Nanobody substitutions against a Bacteroidota sugar transporter

The target was a Bacteroidota protein annotated as a sugar transporter, possibly just one domain of it.

Target sequence: MKKLGLLVATLMITIGAFAQIEAPVKWSYAAKRISPTEAVVFLKATIQPGWHIYSQNVKEGGPIKTSFVFSPSKDFTLVGKAIEPKPTIKFEKAFKMNVSFFEKEVIFQQKIKVKSANAVTVKGKLEYMVCNDLKCLPPEEVSFTVAVGK

Starting nanobody: QVQLQESGGGLVQAGDSLRLSCAASGRALRKYIVGWFRQAPGKEREFVAASMFGTYYADSVKGRFTISRNNAKNTVYLQMNSLKPEDTAVYYCVANEIFYFDEIEDPDHYSYWGQGTQVTVSS

Folding the sequences together gives this model.
Amino acid sequence: MKKLGLLVATLMITIGAFAQIEAPVKWSYAAKRISPTEAVVFLKATIQPGWHIYSQNVKEGGPIKTSFVFSPSKDFTLVGKAIEPKPTIKFEKAFKMNVSFFEKEVIFQQKIKVKSANAVTVKGKLEYMVCNDLKCLPPEEVSFTVAVGK
Amino acid sequence: QVQLQESGGGLVQAGDSLRLSCAASGRALRKYIVGWFRQAPGKEREFVAASMFGTYYADSVKGRFTISRNNAKNTVYLQMNSLKPEDTAVYYCVANEIFYFDEIEDPDHYSYWGQGTQVTVSS
Repeated sequence: MKKLGLLVATLMITIGAFAQIEAPVKWSYAAKRISPTEAVVFLKATIQPGWHIYSQNVKEGGPIKTSFVFSPSKDFTLVGKAIEPKPTIKFEKAFKMNVSFFEKEVIFQQKIKVKSANAVTVKGKLEYMVCNDLKCLPPEEVSFTVAVGK
Repeated sequence: QVQLQESGGGLVQAGDSLRLSCAASGRALRKYIVGWFRQAPGKEREFVAASMFGTYYADSVKGRFTISRNNAKNTVYLQMNSLKPEDTAVYYCVANEIFYFDEIEDPDHYSYWGQGTQVTVSS
């Protein structure tokens, strides 16, 4: 009877350890056609309290910047680079420089020129790094797919 | 999982230079904090240098040693100038996936270790 109870307690501890994997950023995507030939792809990061990700414009020697690589397609072309809102700028001791970052949430916007009125699928990969005051998790690459309606 | 292999150790005279290399396989080092620890006979493992976003050095090697990396070759280097007898040790290449800001000198926070290369500096 007591040996069985100890075994159950050990198993519960093991399960609890796996449930503590840190994933403080969730990415979501949308698109909006703004004219017969133009659309905007929205790439949204939702960020847990105490964590932050970085601007696309980070100096050499700093943290890993957020970046987007769109898969080539005959159905659209990119218009400029992805636009980001005004970041927070703060000196970070761990990097010994001023860094530009986002907390809570951030939406990046990529304008595209679509080549027909038909629905278009936009695919790509993003890379980001998330840190808190104590540590940075490994940079993560995330594949995305976004439908652009008629 | 990353695997690390050091090379470039040897016997040199005080004041000489050596360059250690560390080849990584299995995973790309670009996403890792990488570094060097050393262990002299009868002593604890001692932090030497690390590289992730910037470079970090133990006070005993600052100005004499330079860590660098070539991510395209998946290789880490330690340039050791003005070597002293107290630099005699086995030098280990190390790596970790998580970058802990205040614990960079703690050997227990590096999950991946090479087999080591001997550096001997004679008087």

The site lay mostly on target loops, around Gly61 to Ile64, Lys93 to Phe95 and Leu134 to Pro139, with Lys96, Glu127 and Met129 on strands. Numbering runs sequentially along each chain, without an antibody scheme. All structures and binding effects here were computed, not measured in a laboratory. Each mutant was compared with the baseline, the best design up to then, and was dropped unless noted.

Mutant 1. Arg30 to Ser in CDR1 and Gly54 to Asp in CDR2 lowered predicted affinity. Arg30 had formed a salt bridge with the target's Glu127, which short, neutral serine could not replace. Gly54 had grazed target Gly61, whereas Asp54 found no steady partner, and the binder's Phe53 also left target Pro63.

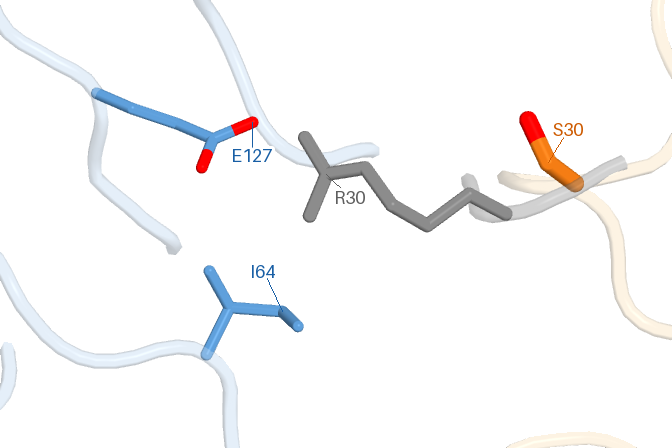
Arg30 to Ser near Ile64 and Glu127, with the old side chain gray, the new one orange and target residues blue. Each close-up shows one of several predicted models, with close polar atoms joined by dashes; the discussion ignores those that don't recur across predictions.

Mutant 2. Arg30 to Ser, with Phe99 to Tyr in CDR3, also ranked lower. Tyr99 kept the backbone-to-backbone hydrogen bond with target Cys136, so the missing Glu127 salt bridge was the likelier cause.

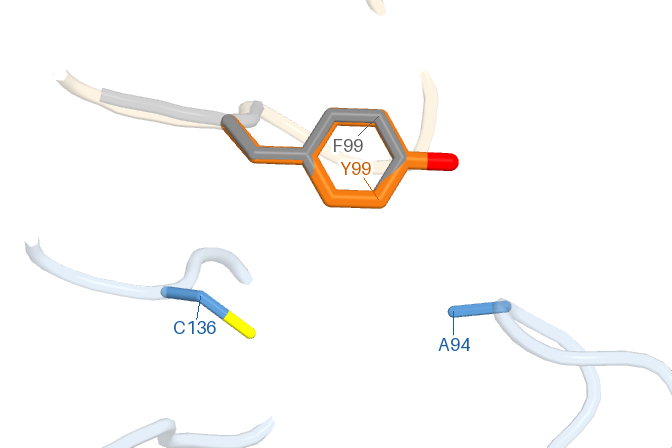
Phe99 to Tyr beside target Ala94 and Cys136.

Mutant 3. Gly54 to His, Phe99 to Tyr and Phe101 to Pro were together predicted to be advantageous, and all entered the baseline. His54 lay against target Phe95 and Lys96 and hydrogen bonded to the Phe95 backbone. Tyr99 kept its Cys136 bond, packed against that residue and added a hydrogen bond to the Ala94 backbone. Phe101 had touched Ala94 and Asp133 to Cys136, with a backbone bond to Leu134; proline, which lacks an amide hydrogen, retained only Ala94. The binder's Asp102 gained a salt bridge with target Lys93. Proline may have reshaped CDR3 usefully, but no substitution could be credited alone.

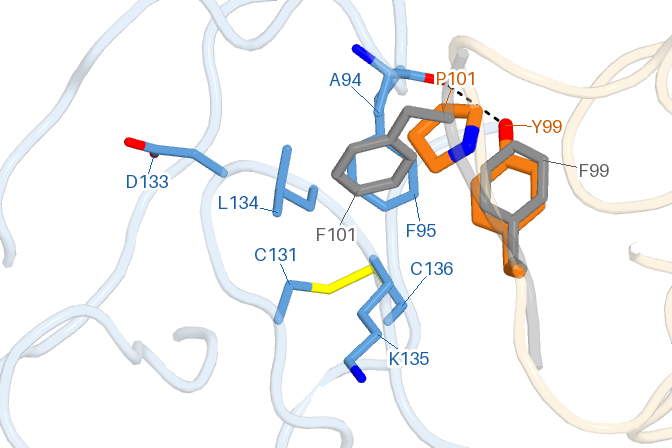
Phe101 to Pro and Phe99 to Tyr near target Ala94, Phe95 and Asp133 to Cys136.

Mutant 4. Lys31 to Trp, Tyr99 to Phe and Pro101 to Gly had a strongly negative predicted effect. The nanobody could no longer be placed reliably. Lys31 had rested on target Pro139, where tryptophan may have been too bulky. Phenylalanine also lacked the hydroxyl that probably reached target Ala94, and glycine could have loosened CDR3.

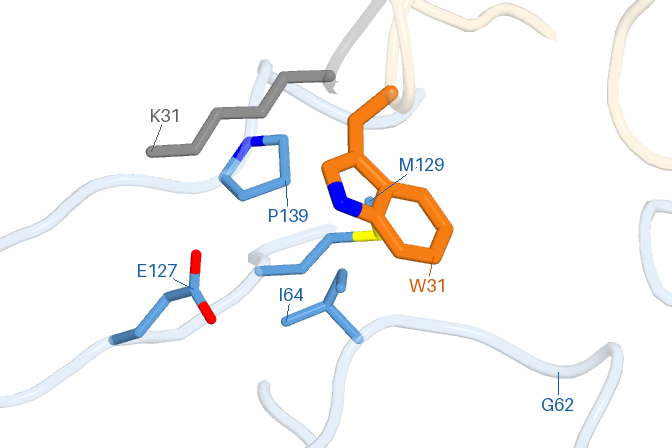
Lys31 to Trp near target Glu127, Met129 and Pro139.

Mutant 5. Tyr99 to Leu with Asp102 to Trp ranked far lower, and its binding position was uncertain. Leucine offered no side-chain hydrogen bond to target Ala94, and tryptophan had no charge to pair with Lys93. Either loss could have mattered.

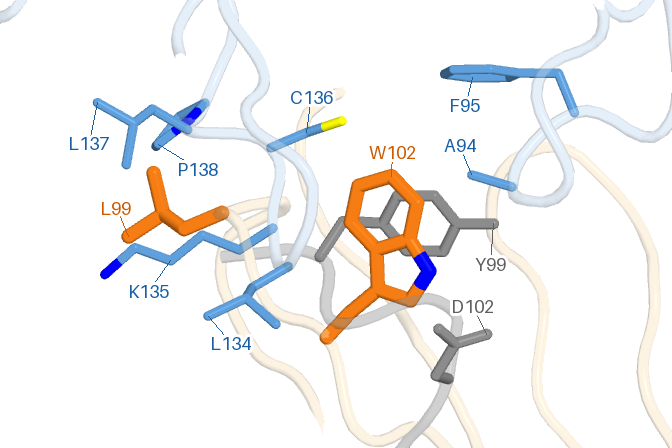
Tyr99 to Leu and Asp102 to Trp, overlaid on the earlier design's pose, near target Ala94, Phe95 and Leu134 to Pro138.

Mutant 6. Tyr56 to Met and Tyr100 to Phe were expected to hurt binding. Phe100 still lay against target Lys135, while Met56 gave up a marginal contact with Ala94. The binder's His54 also lost its hydrogen bond and packing with target Phe95, suggesting an indirect cost, perhaps through a shift of CDR2.

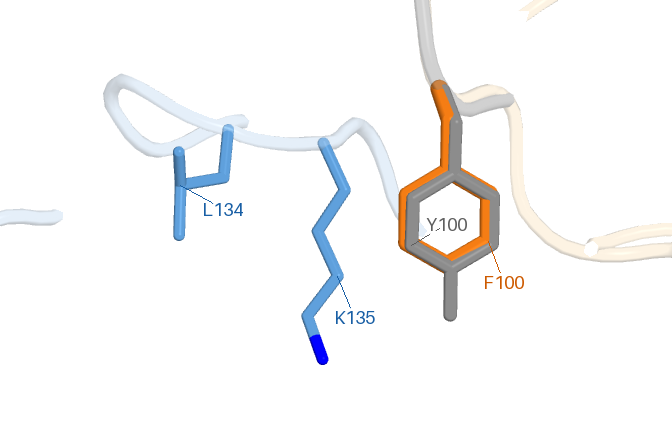
Tyr100 to Phe beside target Leu134 and Lys135.

Mutant 7. With Lys31 to Glu, Tyr99 to Phe and Tyr100 to His, predicted affinity was much lower, and no dependable pose emerged. A negative charge at binder position 31, which had touched target Pro139, may have been repelled by nearby Glu127. The Tyr99 hydroxyl was gone too, and histidine offered target Lys135 a smaller, more polar ring.

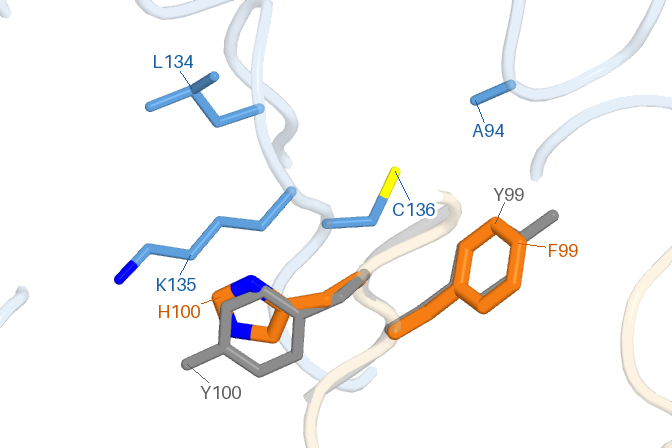
Tyr99 to Phe and Tyr100 to His near target Ala94, Lys135 and Cys136.

Mutant 8. Phe53 to Leu and Tyr99 to Val were predicted to be very damaging, leaving the complex poorly defined. Phe53 had covered a hydrophobic patch of target Ile64, Phe95 and Met129, which leucine would probably fill less well. Valine was also too short to reproduce tyrosine's reach toward Ala94.

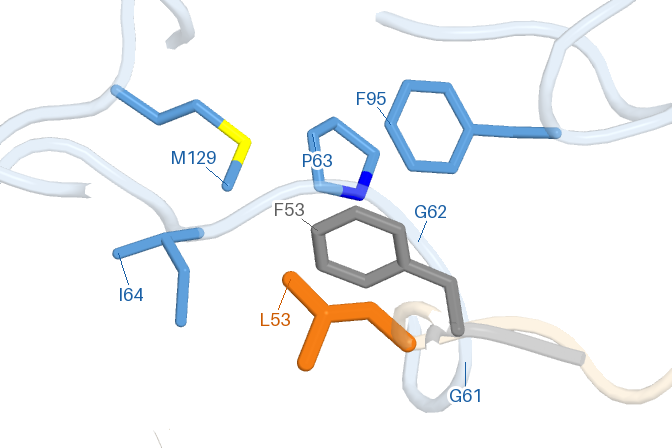
Phe53 to Leu near target Ile64, Phe95 and Met129.

Mutant 9. Arg30 to His, Phe53 to Tyr and Tyr99 to Trp gave lower predicted affinity. Trp99 kept the backbone bond to target Cys136 and packed against Ala94, Phe95 and Cys136, but without tyrosine's hydrogen bond to Ala94. Tyr53 lost target Ile64, and the salt bridges to Glu127 and Lys93 both disappeared. The extra packing, including binder Tyr100 on Leu134, apparently did not compensate.

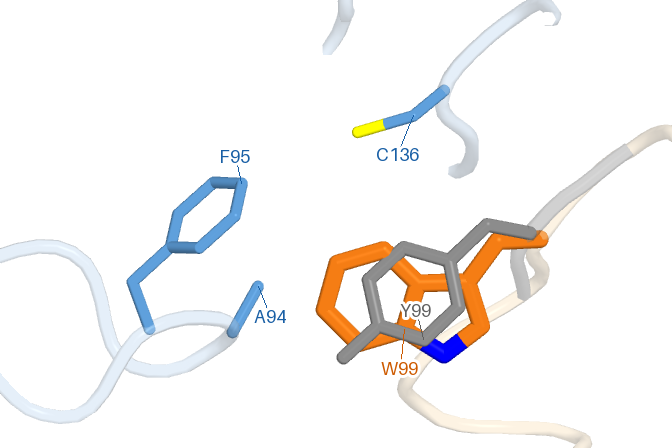
Tyr99 to Trp beside target Ala94, Phe95 and Cys136.

Mutant 10. For Arg30 to Ser with Tyr100 to Ile, the predicted effect was negative. Isoleucine still leaned on target Lys135, so that contact did not require a ring. The clearest loss was again the salt bridge to Glu127.

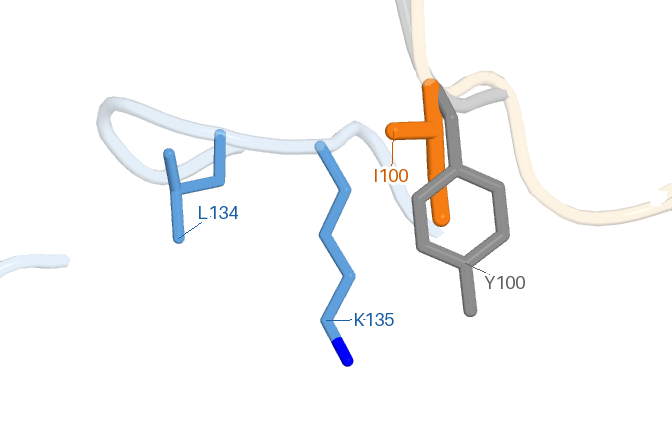
Tyr100 to Ile beside target Leu134 and Lys135.

Mutant 11. Arg30 to His, Phe53 to Tyr and Glu97 to Gln ranked far lower. His30 failed to hold target Glu127, but Tyr53 kept Ile64, Phe95 and Met129, Gln97 stayed on Pro138, and binder Tyr99 gained contact with Phe95. A hydroxyl may have suited the hydrophobic patch poorly, though the contacts did not explain so large a drop.

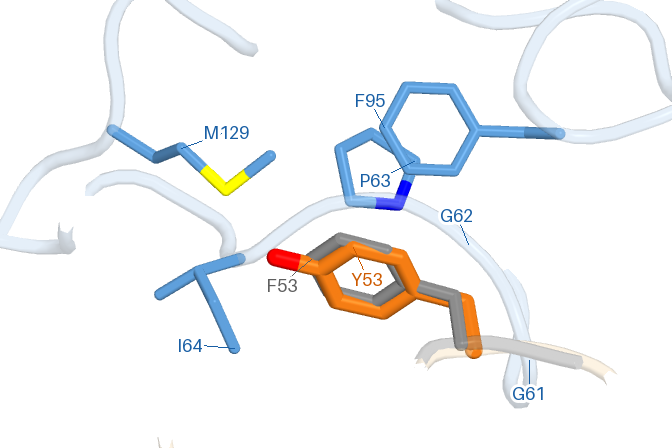
Phe53 to Tyr near target Ile64, Phe95 and Met129.

Mutant 12. Tyr100 to Pro and Pro101 to Phe were expected to hurt badly, and the model settled on no credible pose. These positions had touched target Lys135 and Ala94, respectively. Phenylalanine had been accommodated at 101 in the starting design, so moving the proline may have distorted the loop.

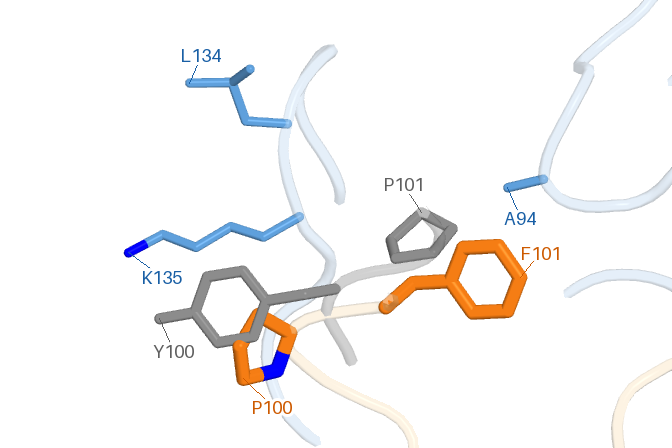
Pro101 to Phe and Tyr100 to Pro near target Ala94, Leu134 and Lys135.

Mutant 13. Ile98 to Leu with Pro101 to Leu sharply lowered predicted affinity, and the pose became unreliable. Ile98 had packed against target Lys135 and Pro101 against Ala94. Both replacements were hydrophobic, so the trouble may have been shape, as isoleucine's branching and proline's ring both restrain the backbone.

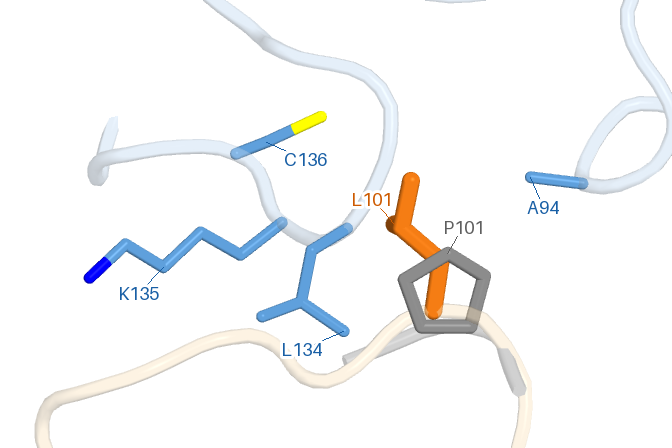
Pro101 to Leu near target Ala94 and Leu134 to Cys136.

Mutant 14. The predicted effect of Tyr56 to Val and Asp102 to Trp was strongly negative, with no trustworthy placement. Tyr56 had only brushed target Ala94, whereas Asp102 had paired with Lys93. This second setback with Trp102 pointed toward that acidic side chain, although an indirect role for Tyr56 remained possible.

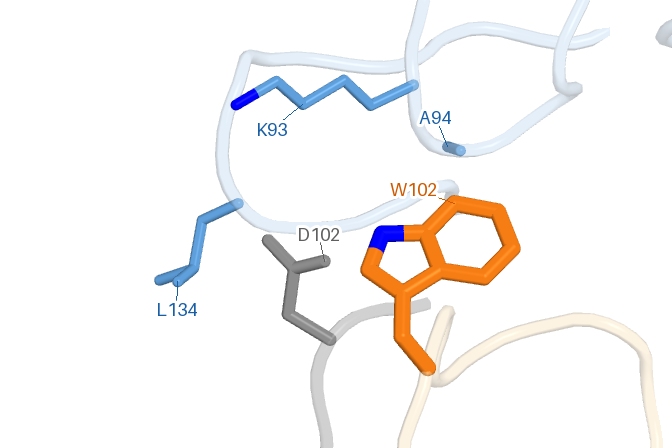
Asp102 to Trp near target Lys93, Ala94 and Leu134.

Mutant 15. Ile98 to Val and Tyr99 to Gly ranked much lower, without a well-defined complex. Valine left less surface for target Lys135. Glycine removed the side chain that had engaged Ala94 and Cys136, and its flexibility probably undermined the backbone pairing with Cys136.

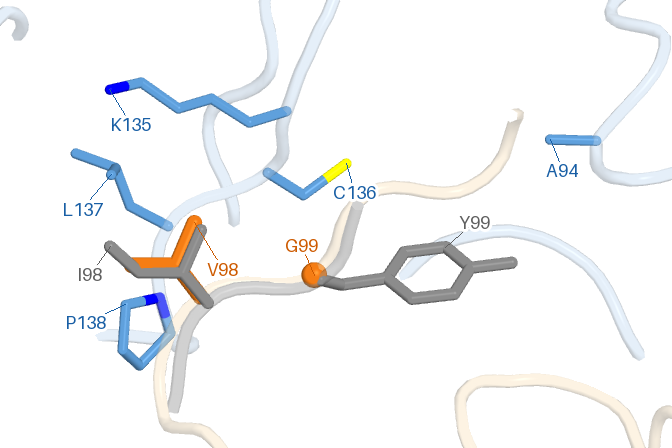
Tyr99 to Gly and Ile98 to Val near target Ala94 and Lys135 to Pro138.

Mutant 16. Met52 to Arg and Glu97 to Pro raised predicted affinity, and both were kept. Met52 had lacked a steady partner, and Arg52 only grazed target Pro139. Pro97 packed against Pro138, as glutamate had. These contacts explained little; proline may have stiffened CDR3, or the added net positive charge may have helped near target Glu127.

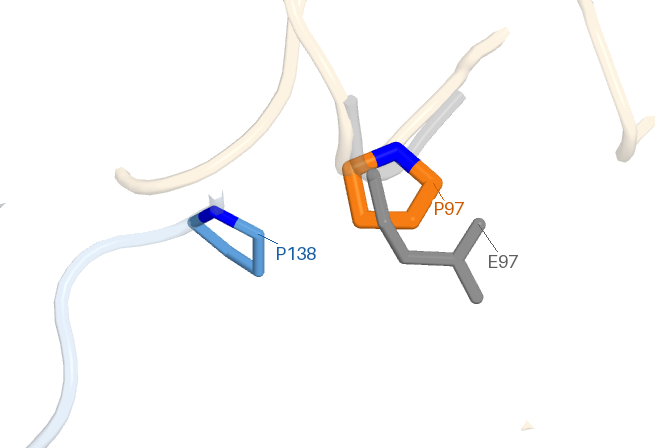
Glu97 to Pro beside target Pro138.

Mutant 16 was the best design overall, carrying Met52 to Arg, Gly54 to His, Glu97 to Pro, Phe99 to Tyr and Phe101 to Pro. It ranked far above the start, with a moderately confident predicted interface.

Final nanobody: QVQLQESGGGLVQAGDSLRLSCAASGRALRKYIVGWFRQAPGKEREFVAASRFHTYYADSVKGRFTISRNNAKNTVYLQMNSLKPEDTAVYYCVANPIYYPDEIEDPDHYSYWGQGTQVTVSS

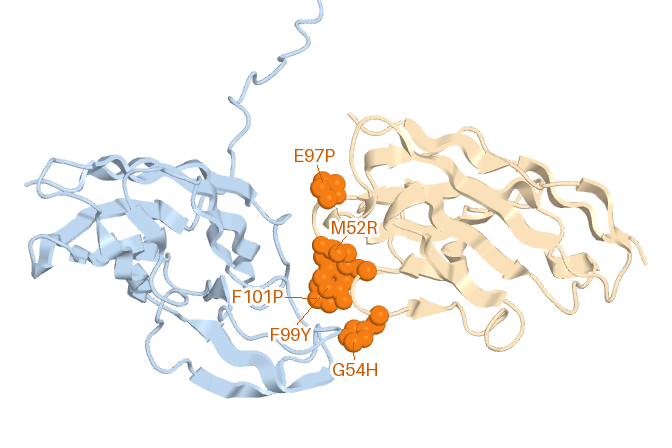
The final complex, with the target pale blue, the binder pale orange and side chains differing from the start as orange spheres.

The predictions favored a CDR3 paired backbone to backbone with target Cys136, with tyrosine at binder position 99 also bonding to Ala94. Around it they favored Ile98 against target Lys135 and Leu137, Tyr100 against Lys135, prolines at 97 and 101 against Pro138 and Ala94, and acidic Asp102 facing Lys93. In CDR2, the preferred side chains were nonpolar, aromatic Phe53 on the Ile64, Phe95 and Met129 patch, and His54, which could both pack and hydrogen bond at Phe95. Target Glu127 appeared to want a basic partner in CDR1, supplied first by Arg30 and in the final model by Lys31.

The predictions argued against removing those charges, shrinking the side chains at binder positions 53 and 99, or replacing Tyr56 or Pro101 in the final loops. Since every mutant combined substitutions, these single-position preferences remain inferences.